Side-chain substitutions in a minibinder against a Nocardia arthritidis ABM domain-containing protein

The surface that the binder covers on its target, an ABM domain-containing protein from Nocardia arthritidis, is mostly helical, with a few loop residues alongside. It mixes acidic side chains with leucines, prolines and aromatic rings. The binder is a helical miniprotein of 73 residues. All structures and binding outcomes described here are computed predictions, not measurements.

Target sequence: MAIGKCGEDRAQVHLLGGRLVDIGQGGLSRRYDLLLTSDRPSVRGMEMIIPNLDNIPFALVGVARAKPERAAELRELLLSFVAPTREEDGALEYHCHEDSAEPGNFVFYEVWRSKADLDRHLELPHMREFLARRMDYLERDFDIKFLTMHSPYPRPINA

Starting binder sequence: GLTEEEEEALEELREKNPVFAANFLQALSAAARLGKYDRESRSEIVERFRSFKSPDEARRYARELYREAARAR

Folding the sequences together gives this model.
């Protein structure tokens, strides 16, 4: 039995509660399906954590802490995602921040029209490339908090 | 699917600076949404990215293409 491959296969990672799991071909991720995107029935607890993703906008905050020696590169890479992401119909808000007190500690605030829109975003080739190689830049994996929006999104949302 | 030419370019761009690689993939995605995913269009994108000297050039090119794709849908 290939013990090293069973317990250490990081090729399959996507964004789940501070840990990414691979987004496989076809745009689905095993762990991500449990939190944000899934075409199979969600576990009830997951549905309660991220209610209304399919039909009502939701937000997230994501933290990306760069390795110090890669911080300038990561900053440029993350900024390169902003304009194309904002052109996606489902990206209602997409904002990249850097902690004023901790250079290289990036914080994203995002609002998505639906779970399906975020899933499509994560399936884009440039996103799959970044996610597959993210640990080359990060001191530790992303920390993501999925947020229920109690204040409704203030602008009309195109279906 | 990337073509063999695009795979080779991606590897080169990745080693040069990952901003080039990310913007290359963004440009290919935008071109596909514009219906410009024929062989000639894809090769032109490869040639453009191989010629860029700075990440800013790559970012501007990909951004302009993405804006065009957004208007075309």
């Amino acid at each position: 039995m290939a013990i090293g491959k069973c317990g250490e296969d990081r090729a399959q990672v996507h964004l789940l509660g501070g840990r990414l799991v691979d987004i496989g071909q076809g745009g689905l991720s095993r762990r991500y399906d449990l939190l944000l995107t899934s075409d199979r029935p969600s576990v009830r607890g997951m549905e309660m954590i991220i209610p209304n993703l399919d039909n009502i906008p939701f937000a997230l905050v994501g933290v990306a802490r760069a390795k110090p020696e890669r911080a300038a590169e990561l900053r440029e890479l993350l900024l390169s995602f902003v304009a194309p992401t904002r052109e996606e119909d489902g990206a209602l808000e997409y904002h990249c921040h850097e902690d004023s007190a901790e250079p290289g500690n990036f914080v994203f605030y995002e609002v998505w029209r639906s779970k399906a829109d975020l899933d499509r975003h994560l399936e884009l080739p440039h996103m799959r490339e970044f996610l597959a190689r993210r640990m080359d830049y990060l001191e530790r994996d992303f920390d993501i908090k999925f947020l229920t929006m109690h204040s409704p999104y203030p602008r009309p949302i195109n279906a | 699917g990337l073509t063999e030419e695009e795979e080779e370019a991606l590897e080169e761009l990745r080693e040069k600076n990952p901003v080039f690689a990310a913007n290359f993939l963004q440009a290919l995605s935008a071109a596909a949404r514009l219906g410009k995913y024929d062989r000639e269009s894809r090769s032109e994108i490869v040639e453009r990215f191989r010629s860029f000297k700075s990440p800013d050039e790559a970012r501007r090119y990909a951004r302009e293409l993405y804006r065009e794709a957004a208007r075309a849908r």

Each candidate is made from the parent sequence, meaning the best design up to that point, and every substitution is in the binder. The first parent is the starting design, which the prediction cannot place on the target with confidence.

1. R33F+R63Q scores below the parent sequence. The binder gives up arginines in helices 2 and 4 for an aromatic ring and a neutral amide. Losing positive charge could be unfavorable against an acidic surface, but neither design has a reliable pose in which to check this. The pair is dropped.

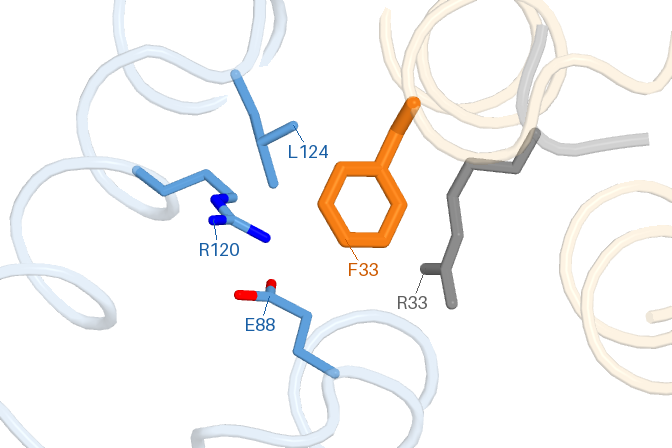
R33F near target E88, R120 and L124, with the old binder laid onto the new pose, the old side chain in gray, the new one in orange and target residues in blue. Here and below, any dashes link polar atoms that lie close in one sampled model; the discussion ignores those that don't recur across predictions.

2. L25F is predicted to diminish binding. A branched aliphatic side chain in binder helix 2 becomes a larger, flat ring. The binder's placement remains uncertain, so no contact explains the result, and L25 stays.

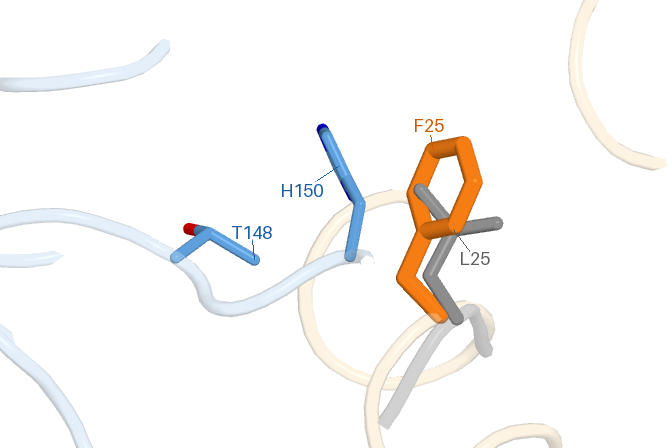
L25F with target T148 and H150, the old binder superimposed on the new pose.

3. R33Q is expected to hurt. Glutamine keeps this helix 2 position polar while removing its charge and shortening its reach. Because the substitution is made alone, it suggests that arginine offers something here, although there is no dependable pose to show what. The parent sequence is retained.

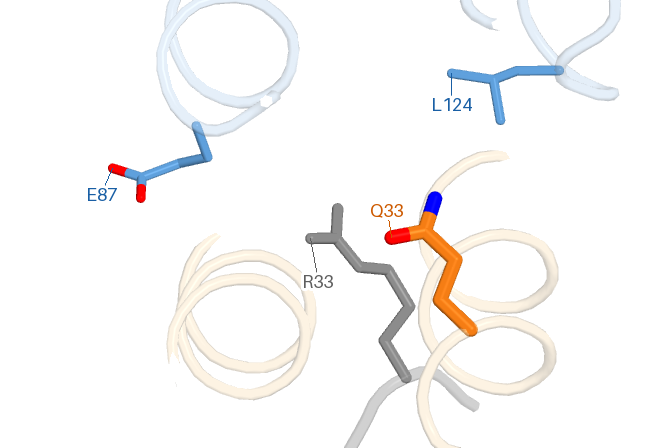
R33Q with target E87 and L124.

4. R33H+R73K scores below the parent sequence and is set aside. Histidine puts a mostly neutral ring in binder helix 2, and lysine preserves the charge at the C-terminus. Every replacement of binder R33 so far reduces positive charge, a possible common cause, but the complex is still too uncertain to interpret.

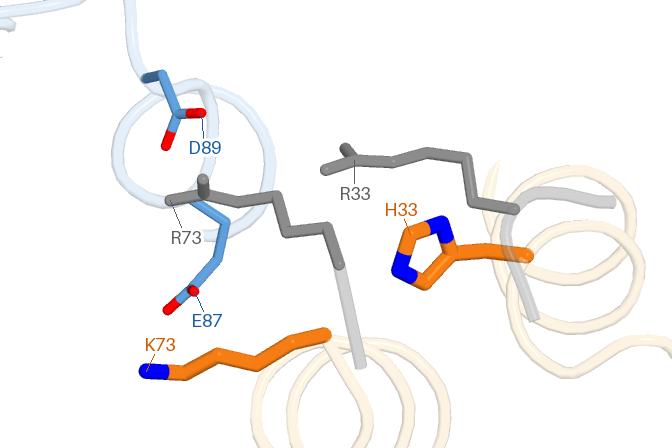
R33H+R73K with target E87 and D89.

5. P55V+A62H is predicted to boost binding. The binder now takes a definite position, with its V55 grazing target E76 and its H62 lightly meeting target S80 and P84. Both substitutions lie in helix 4. Replacing proline frees the local backbone, and histidine reaches farther than alanine, so either could help seat the helix; their effects are not separated. This candidate becomes the parent sequence.

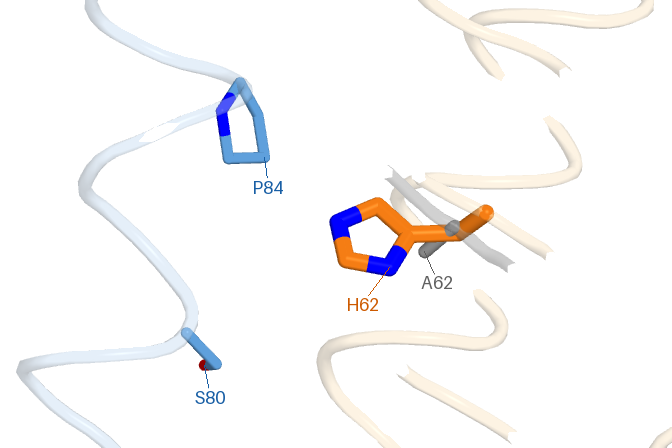
A62H with target S80 and P84.

6. P18S+Q26A is expected to hurt binding. In helix 2 of the parent, P18 rests against target Y137, while Q26 hydrogen-bonds to the backbone of target S80 and lies against target P84 and H126. With the smaller side chains, the binder can no longer be placed reliably. Serine lacks proline's nonpolar ring and alanine cannot make a side-chain hydrogen bond, so either loss may be responsible. Neither substitution is kept.

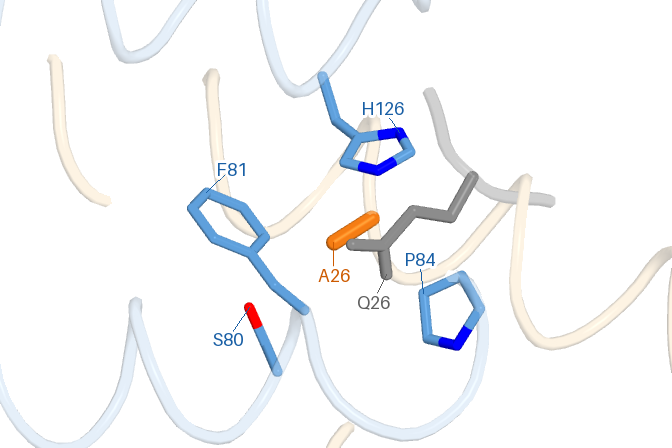
Q26A with target S80, F81, P84 and H126.

7. R59K+A70F scores above the parent sequence. In binder helix 4, R59 forms a salt bridge with target E76, whereas K59 has no lasting partner. Farther along, the marginal contact of A70 with target E87 gives way to a phenyl ring lying against target E87 and E88, plausibly on the nonpolar stems of these glutamates. The pose also shifts: binder P18 meets target L77, and binder R67 settles against target E87 and forms a salt bridge with it. These gains seem to outweigh the lost bridge, though neither substitution can be credited alone. Both are carried forward.

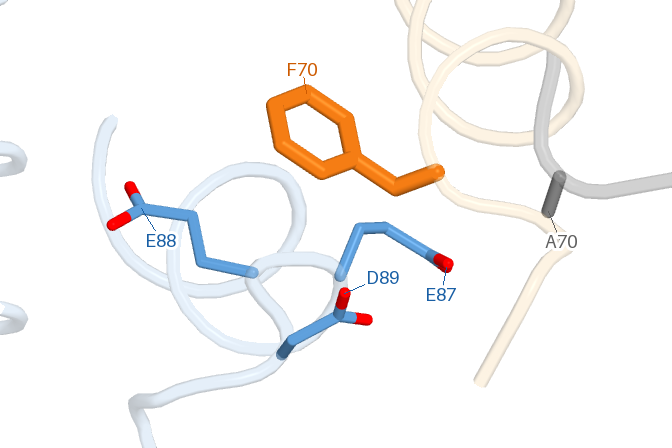
A70F with target E87, E88 and D89.

8. V19I+F70M is predicted to diminish binding sharply. In the parent, V19 of helix 2 fits against target E76 and L77, and F70 covers target E87 and E88; the candidate has no trustworthy pose. Isoleucine may crowd a space suited to valine, or flexible methionine may be a poor replacement for a rigid ring. The pair is discarded.

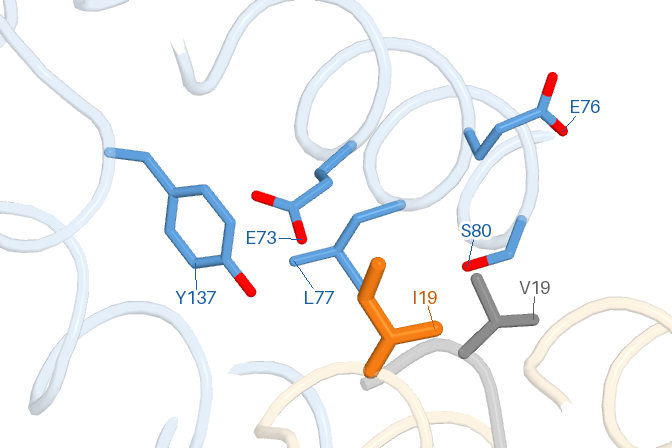
V19I with target E73, E76, L77, S80 and Y137.

9. S29T scores far above the parent sequence and is adopted. Serine in binder helix 2 just brushes target P125, and threonine makes similarly faint contact with target L124 and P125. So small a change in contacts does not account for so large a gain. The added methyl group may fill a little space at the edge of the interface, or the branched side chain may steady the local geometry.

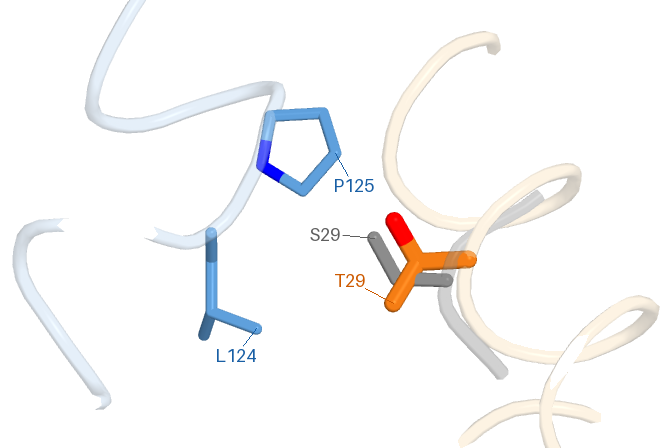
S29T with target L124 and P125.

10. Q26M is expected to help. This helix 2 residue gives up its hydrogen bond to the backbone of target S80, keeps its contacts with target P84 and H126, and now reaches target F81. Elsewhere, binder K59 comes to lie against target S80, and binder P18 leaves target L77. A site lined by these rings probably suits a long nonpolar side chain better than an amide, which is costly to remove from water. M26 joins the parent sequence.

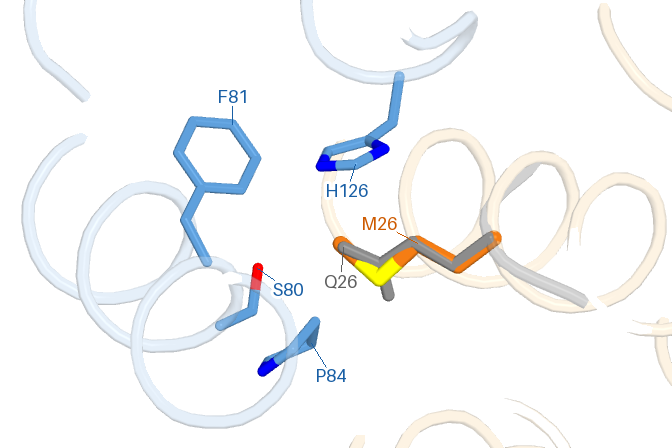
Q26M with target S80, F81, P84 and H126.

11. Y66L scores far below the parent sequence. Tyrosine in binder helix 4 lies against target P84, while leucine touches target A83, P84 and E87. Binder M26 and H62 gain contacts with target S80 and P84, respectively, and binder K59 trades target S80 for a salt bridge with target E76. However, binder R67 loses both its packing and its salt bridge with target E87. The new contacts apparently cannot replace that pairing and the fit of an aromatic face against proline. Y66 is retained.

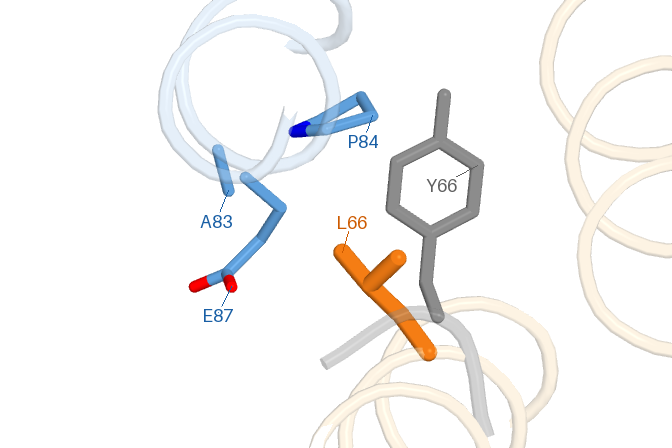
Y66L with target A83, P84 and E87, the old binder overlaid on the new pose.

12. A9L+D56E is expected to hurt considerably. Neither binder position, in helix 1 or helix 4, holds a steady contact with the target before or after. Even so, the pose moves, bringing binder M26 against target S80 and binder H62 against target P84. The larger side chains might alter how the binder's own helices fit together, but the contacts leave the loss unexplained. The parent sequence stands.

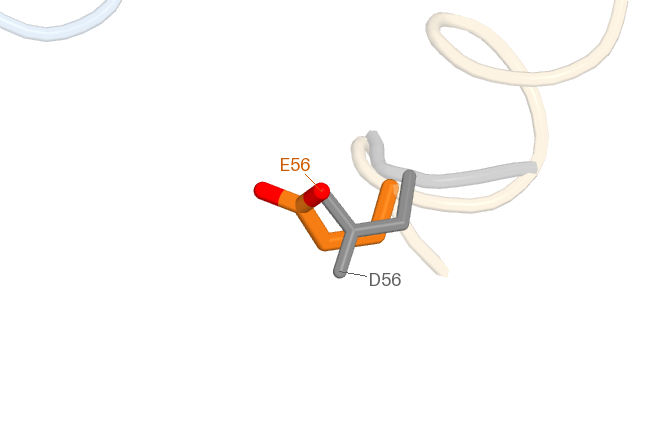
D56E, with no target residue near enough to be drawn.

13. F70R is predicted to diminish binding greatly. The parent's phenylalanine spans target E87, E88 and L124, whereas arginine engages only E87, adding a salt bridge to it. Binder M26 loses target F81, and binder R67 loses its close packing with target E87. Meanwhile, binder K59 moves from target S80 to a salt bridge with target E76, and binder H62 meets target P84. Despite its acidic neighbors, position 70 appears to need a broad nonpolar surface more than a complementary charge, and F70 is kept.

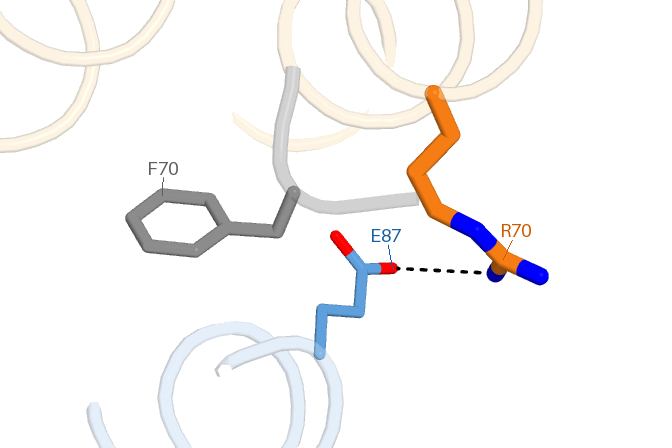
F70R with target E87, the old binder laid onto the new pose.

14. E40A scores below the parent sequence. Neither glutamate nor alanine at this position in binder helix 3 makes a persistent contact with the target, so the interface offers no direct explanation. The glutamate may support the binder's fold through nearby charges. It stays in place.

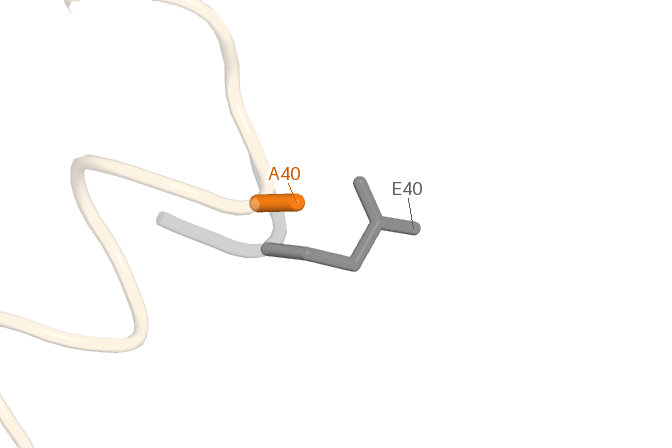
E40A, with no target residue within drawing distance.

15. N17G+K36R is expected to hurt binding substantially. Both positions lie in binder loops. N17 skims target E76 and G17 instead skims target E73, while position 36 has no stable partner in either form. Binder M26 gains target S80, but binder K59 loses it, and binder R67 loses its packing and salt bridge with target E87. Glycine could loosen the loop leading into helix 2, although its effect cannot be separated from that of K36R. Both are rejected.

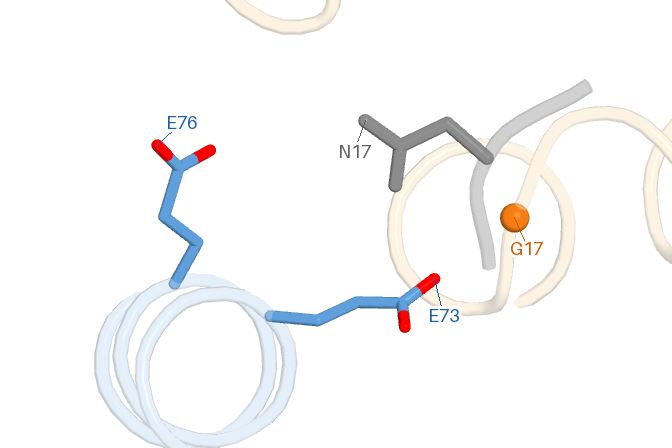
N17G with target E73 and E76.

16. V55L scores far below the parent sequence and is not kept. Both side chains in binder helix 4 rest against target E76, and the candidate adds a salt bridge from binder K59 to that glutamate. These contacts do not explain the large drop. One possibility is that the longer leucine fits less well where this end of the helix approaches the target.

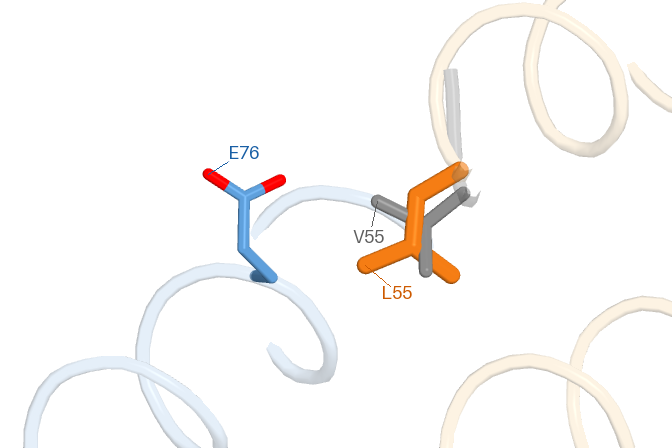
V55L with target E76, the old binder superimposed on the new pose.

The best design overall is candidate 10, which carries Q26M+S29T+P55V+R59K+A62H+A70F. It scores far above the starting design, and its interface is predicted with confidence.

Final binder sequence: GLTEEEEEALEELREKNPVFAANFLMALTAAARLGKYDRESRSEIVERFRSFKSVDEAKRYHRELYREAFRAR

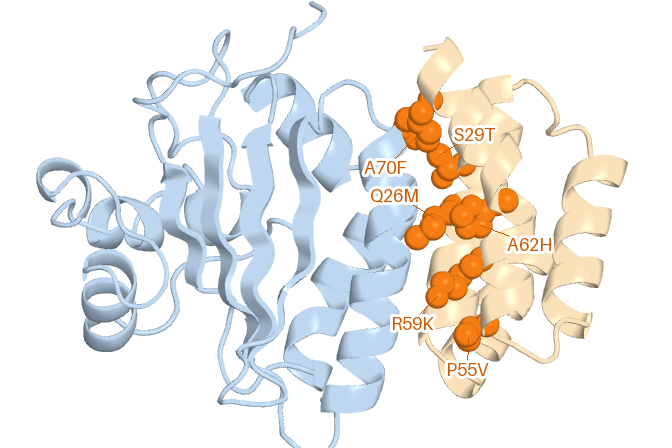
The whole final complex, with the target in pale blue, the binder in pale orange and the side chains that differ from the start as orange spheres.

Against this target, the predictions favor a binder that presents largely nonpolar side chains from helices 2 and 4, supported by salt bridges. In helix 2, they prefer a long nonpolar residue at position 26, where methionine meets target F81, P84 and H126, and threonine over serine at position 29, beside target L124 and P125. Binder L25 lies against target P125, H126 and E129, while the compact P18 and V19 cover target Y137, E76 and L77. From helix 1, binder R14 pairs with target E129, though it also sits against the like-charged target R133.

In helix 4, the predictions favor aromatic rings at positions 66 and 70, the first against target P84 and the second across target E87, E88 and L124. They also favor compact valine over leucine at position 55, next to target E76. Binder K59 rests on target S80, and the salt bridge from binder R67 to target E87 appears worth preserving.

The changes to avoid, on these predictions, are replacing either aromatic ring, enlarging position 55, and assuming that residues outside the interface, such as binder E40, can be altered freely. An extra salt bridge is no assurance of better predicted binding, since every candidate that gains one between binder K59 and target E76 scores far below its parent. Acidic as this surface is, the predictions favor keeping well-fitted nonpolar contacts over trading them for more charge pairs.